Scientist: The target is a DUF86 domain-containing protein from Alphaproteobacteria.

Target sequence: MTANRLPDYLDHMRLAASEALDFLEGSSFNTFAEDRRTQKAVFMSLIFIGEAAARILERFPDFTAAHPEIAWVEMRGMRNRLTHVYFEVDLAIIWNTVQQELPRLLRSLEPQ

Starting binder: MSRNENKEIWRLLYKILASQDREVFEEQKKEVEEMLKGVPSDSESARILRMLLRLIDMFLEDIEEDAEEVEEEEE

Co-folded model of the target and the binder:
Amino acid sequence: MTANRLPDYLDHMRLAASEALDFLEGSSFNTFAEDRRTQKAVFMSLIFIGEAAARILERFPDFTAAHPEIAWVEMRGMRNRLTHVYFEVDLAIIWNTVQQELPRLLRSLEPQ
Amino acid sequence: MSRNENKEIWRLLYKILASQDREVFEEQKKEVEEMLKGVPSDSESARILRMLLRLIDMFLEDIEEDAEEVEEEEE
Repeated sequence: MTANRLPDYLDHMRLAASEALDFLEGSSFNTFAEDRRTQKAVFMSLIFIGEAAARILERFPDFTAAHPEIAWVEMRGMRNRLTHVYFEVDLAIIWNTVQQELPRLLRSLEPQ
Repeated sequence: MSRNENKEIWRLLYKILASQDREVFEEQKKEVEEMLKGVPSDSESARILRMLLRLIDMFLEDIEEDAEEVEEEEE
């Protein structure tokens, strides 16, 4: 047992969260709701975040237990919804996730 | 960006998420790299394709580490 992959997963989460915020920079909800290409880019970013969270939950459960401020299971749940039923997704929920939860996630993931 | 680019990226993503096979990941990585050459480097498509490459690399590294862990458990 020699390699610790946790920093790589955390880096992936940070980059994907930053990309989602960048895709929506300067946008309003109405602009987002009418721009299907940007919607799909944001959906993919959230899937990337949720996949990394699923891997961390699986391979590093002690870390996720030590960091309950990070919504690991909820991010995995979002990935599952977006990969299976994205056409039924509530865009207001997606918008609020990006605007409210991703900045909090990034602060929680800042290097110490 | 275009409908065709979005459709192809989604198909690649689903194939990668459904697989655990190194050969599938290696084939998909080459396809993503080729698509990346065909799009502007500052485009939404390029940004998504680079994140997809990182995901594929994560999966390939996990496969290598899992194989190394099996070897290290030998006495």

All structures and binding effects here are computed predictions, not experimental measurements.

The first round changes the binder's E69, in helix 3, where it makes no steady contact with the target. What does E69L do?

Colleague: Predicted affinity is about the same, so the starting design remains the incumbent. Leucine only grazes the target's T2, probably burying too little surface to matter.

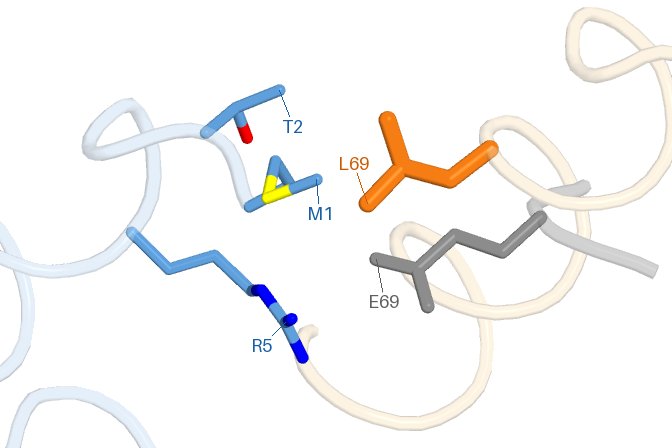
E69L is shown near the target's M1, T2 and R5, with the old side chain gray, the new one orange and target residues blue. The close-ups each come from a single predicted structure, whose polar contacts are dashed; the text follows the consensus of the predictions, so the two can differ.

Scientist: In the binder's helix 1, N6 rests against the target's K40. What about N6M?

Colleague: It is predicted to boost binding and becomes the incumbent. Methionine keeps that contact and may suit lysine's hydrocarbon stem better than a polar amide does. Elsewhere, the binder's E44 trades a hydrogen bond with the target's T38 for a salt bridge with R37, among other shifts, so the benefit may not be purely local.

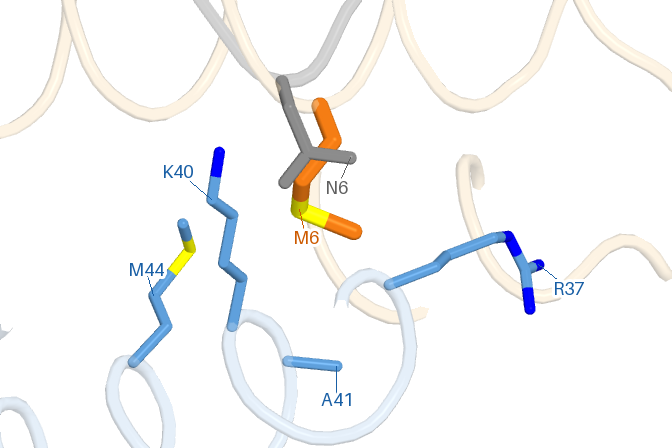
N6M is shown with the target's R37, K40, A41 and M44.

Scientist: In this incumbent, the binder's E69 touches the target's T2. And E69K?

Colleague: Predicted affinity is essentially unchanged, and E69 stays. Lysine finds no steady partner. With both leucine and a reversed charge tolerated, this position seems peripheral.

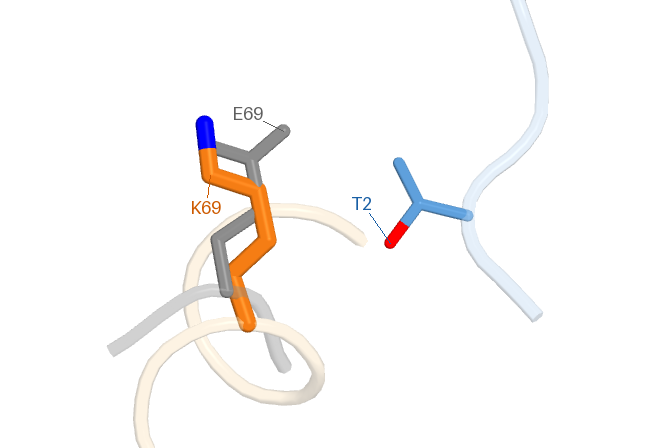
E69K is shown beside the target's T2.

Scientist: The binder's S45, in helix 3, has no lasting target contact. How does S45E fare?

Colleague: Predicted affinity is higher, and the change is kept. Glutamate forms a salt bridge with the target's R37, probably supplying reach and charge that serine lacks. The binder's L13 also gains contact with the target's F48.

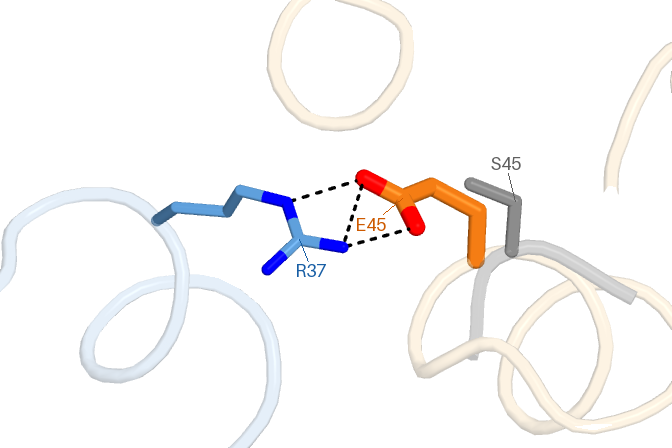
S45E is shown with the target's R37.

Scientist: What if E45L replaces that glutamate, now paired with the target's R37?

Colleague: That is predicted to diminish binding, so E45 stays. Leucine barely reaches the arginine and cannot form a salt bridge. Together with the serine result, this suggests that the negative charge is what counts.

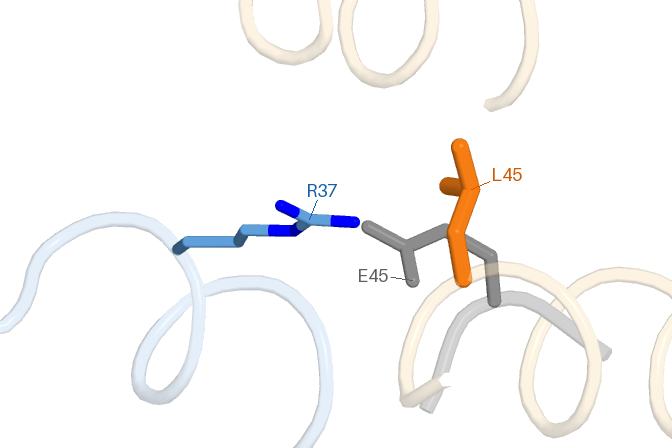
E45L is shown with the target's R37.

Scientist: The binder's M51, in helix 3, lies against the target's H12, L15, A16 and F48. What happens with M51Y?

Colleague: Predicted affinity is far lower, and methionine stays. No reliable bound arrangement emerges, so there are no new contacts to interpret. A rigid ring may not fit where a flexible chain does.

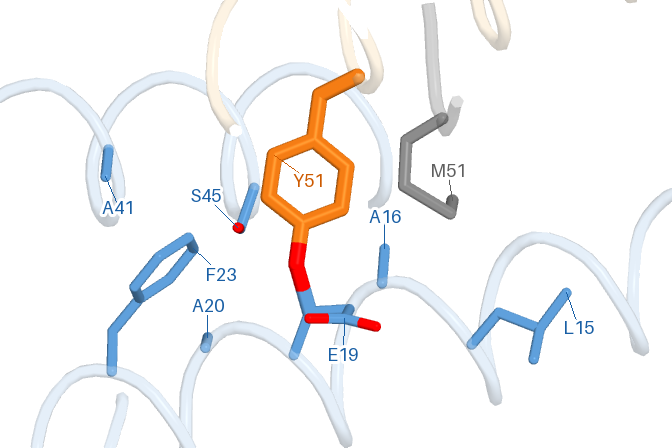
M51Y is shown among target residues including L15, A16, E19 and F23.

Scientist: Next door, the binder's L52 touches the target's F48. What does L52F do?

Colleague: It is predicted to diminish binding and is dropped. Phenylalanine still meets F48, so the contacts alone don't explain the loss. Aromatic rings can pair well, but this space may favor leucine's smaller shape.

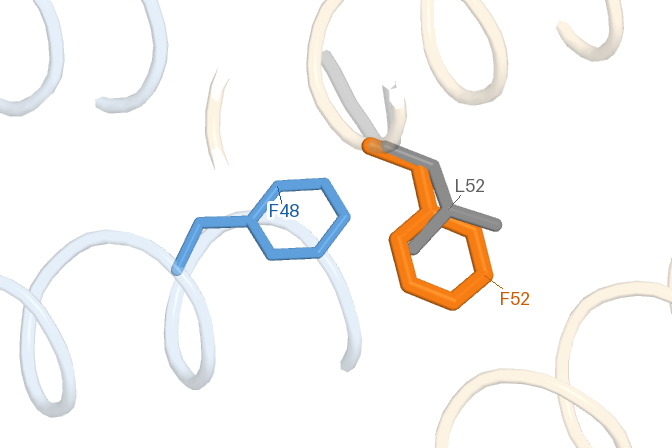
L52F is shown with the target's F48.

Scientist: And L52W, at that same leucine against the target's F48?

Colleague: Predicted affinity is much lower, with no trustworthy placement of the binder. L52 stays. The penalty grows from phenylalanine to tryptophan, consistent with limited room.

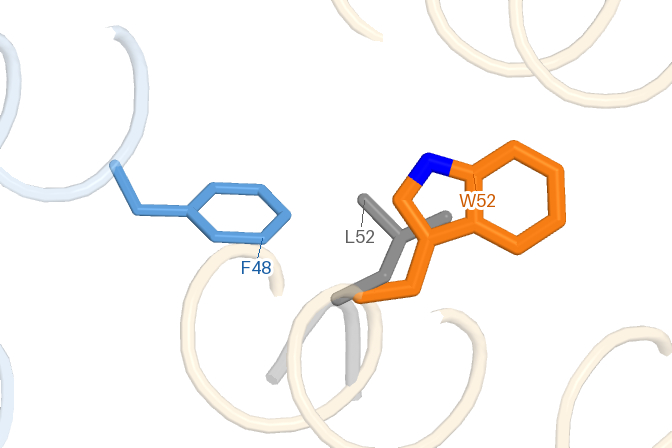
L52W is shown by the target's F48, with the variant laid onto the earlier design's pose.

Scientist: In helix 1, the binder's W10 contacts the target's F43, M44, I47 and Y86. How about W10F?

Colleague: Predicted affinity is higher, making this the incumbent. Phenylalanine keeps F43, M44 and I47, gives up Y86 and picks up K40, which the binder's K7 now touches too. The smaller ring may settle more comfortably onto this largely hydrophobic patch.

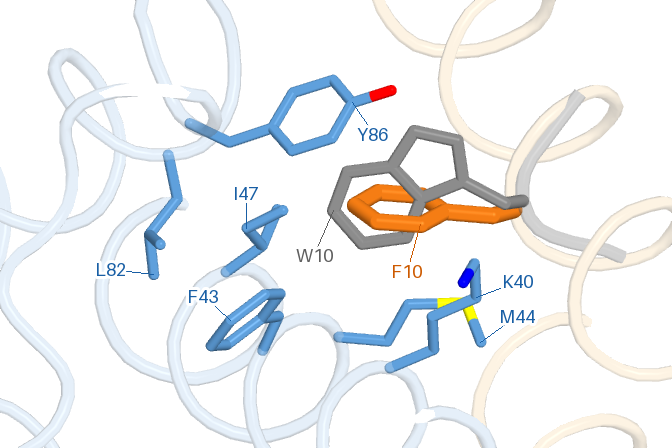
W10F is shown with target residues including K40, F43, M44, I47 and Y86.

Scientist: The binder's neighboring I9 sits against the target's M44. What follows from I9V?

Colleague: It is predicted to diminish binding sharply, so isoleucine stays. Valine still touches M44, but the binder's M6, K7 and L13 lose their contacts with the target's M44, K40 and F48, respectively. Removing a single carbon may unsettle how helix 1 sits.

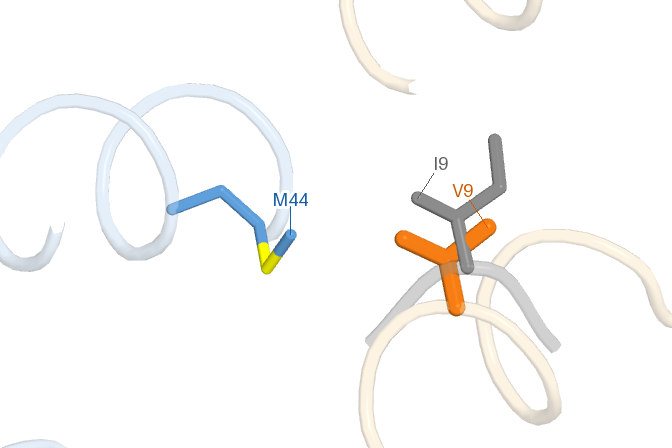
I9V is shown with the target's M44.

Scientist: The binder's S2, in the opening loop, has no steady target partner. What about S2K?

Colleague: Predicted affinity hardly moves, and the incumbent stands. Lysine finds no partner either, so its charge probably has little to act on.

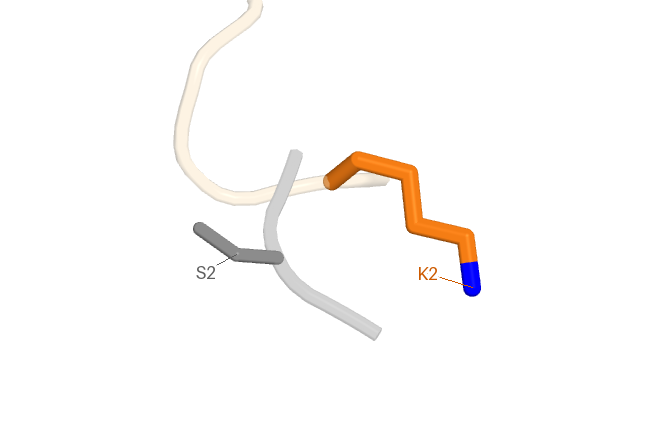
S2K is shown with the old binder laid onto the new pose and no target residue close enough to draw.

Scientist: The binder's K7, in helix 1, leans on the target's K40. And K7Q?

Colleague: Predicted affinity is similar, so K7 remains. Glutamine keeps the contact. Removing a positive charge beside another might seem helpful, but the flexible lysines may already hold their tips apart.

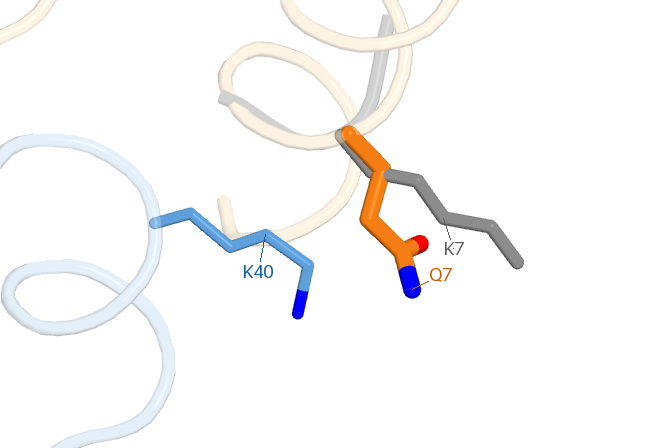
K7Q is shown with the target's K40.

Scientist: This round combines E44M, I48M and L55N in the binder's helix 3. E44 touches the target's F23, forms a salt bridge with R37 and hydrogen-bonds to T38. I48 contacts the target's F23, A41, M44 and F48, while L55 meets H12 and F48. What happens?

Colleague: The combination is predicted to boost binding, and all three are carried forward. The binder's new M44 lies across the target's F23, R37, T38 and A41. Its M48 keeps the target's A41 and M44, and N55 keeps F48. In helix 1, I16 and L17 gain the target's F48 and I47, respectively. Better nonpolar packing may outweigh the lost polar bonds, especially as the binder's E45 still pairs with R37, but no single change can take the credit.

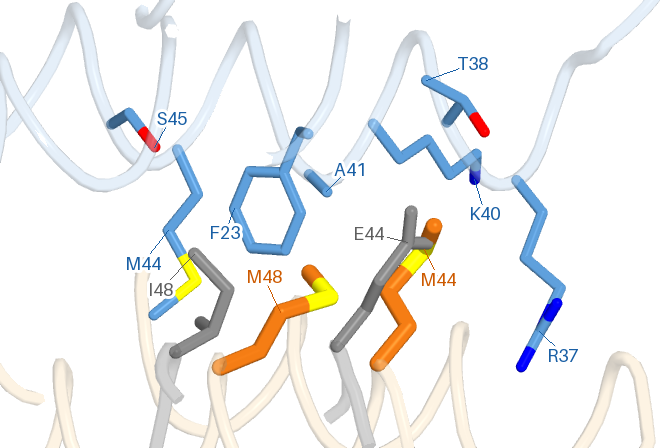
E44M and I48M are shown with target residues including F23, R37, T38, A41 and M44.

Scientist: What about E26K, M51L and M58T together? The binder's E26, in helix 2, has no steady target contact. M51 now touches the target's E19, F23, M44, S45 and F48. M58, in helix 3, contacts the target's Y9, H12 and R55, with a backbone hydrogen bond to R5.

Colleague: Predicted affinity is lower, and the incumbent holds. K26 finds no partner. L51 keeps the target's E19 and F48 but exchanges F23, M44 and S45 for L15 and A16. T58 retains the hydrogen bond and Y9 while losing H12 and R55. Shorter side chains may fill these sites less well, though the effects cannot be separated.

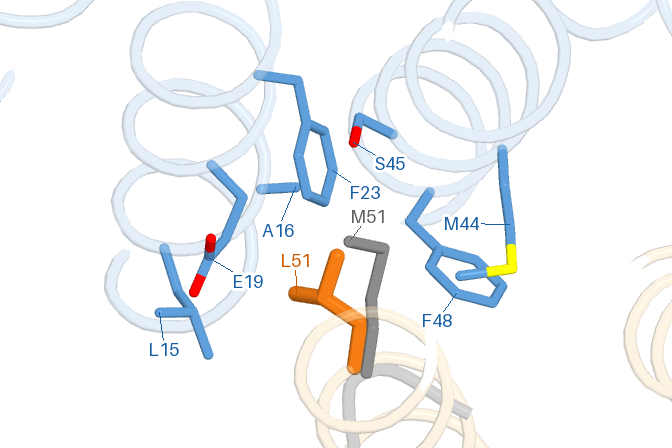
M51L is shown with target residues including L15, A16, E19, F23, M44 and F48.

Scientist: The binder's S41, in the loop before helix 3, makes no lasting target contact. What does S41P do?

Colleague: Predicted affinity stays level, and serine is retained. Proline makes no steady contact either, and any stiffening of the loop brings no evident benefit.

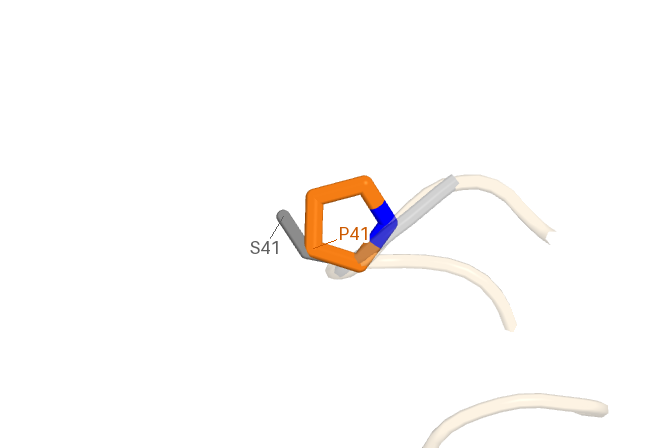
S41P is shown with no target residue close enough to draw.

Scientist: How do S43G, R54Q and M58F fare together? The binder's S43, in that loop, has no steady partner, and R54, in helix 3, touches the target's L15. M58 still meets the target's Y9, H12 and R55 and hydrogen-bonds to R5.

Colleague: They are predicted to diminish binding and are discarded. G43 has no steady contact, and Q54 loses L15, only brushing H12. F58 lies against the target's R5, D8, Y9 and H12 but loses R55 and the hydrogen bond. Those losses, or a looser glycine loop, could be responsible.

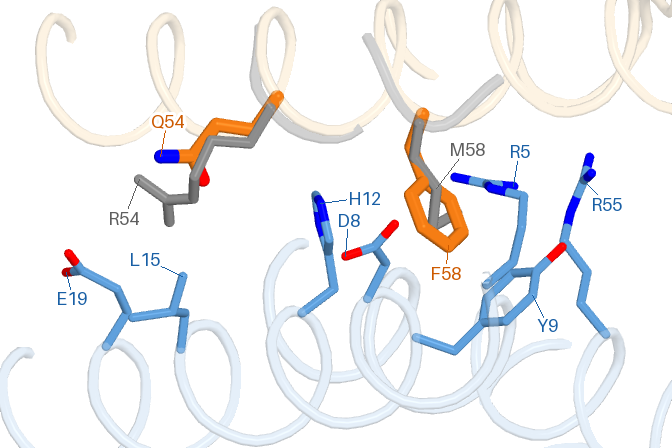
M58F and R54Q are shown with target residues including R5, D8, Y9, H12, L15 and R55.

Scientist: Which design is best overall?

Colleague: The one carrying N6M, W10F, E44M, S45E, I48M and L55N. Its predicted affinity is far higher than the starting design's, and its interface is modelled with confidence.

Final binder: MSRNEMKEIFRLLYKILASQDREVFEEQKKEVEEMLKGVPSDSMEARMLRMLLRNIDMFLEDIEEDAEEVEEEEE

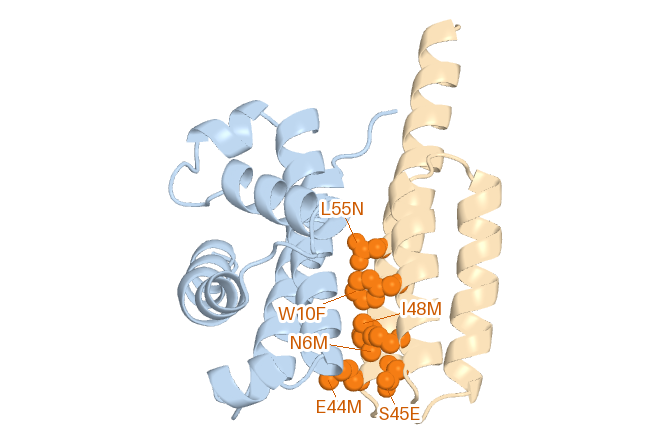
The final complex is shown with the target pale blue, the binder pale orange and side chains that differ from the start as orange spheres.

Scientist: So what does this target want from a binder?

Colleague: The predictions favor closely fitted nonpolar side chains from helices 1 and 3 around the target's F23, M44, I47 and F48. On the binder, that means methionine at 6, isoleucine at 9, phenylalanine at 10, methionine at 51 and leucine at 52. Methionines at 44 and 48 with asparagine at 55 are supported only as a set, and methionine at 58 only tentatively.

Charge pairing flanks that core. The binder's E45 against the target's R37 has the clearest support. The binder's R47 pairs with the target's E19 and D22, its D62 with R5, R55 and R59, and its D66 with R59, though these positions are untested.

The changes tried at binder positions 2, 7, 41 and 69 make little difference. The predictions argue against tyrosine at 51, large rings at 52, shortening I9 and giving up the negative charge at 45.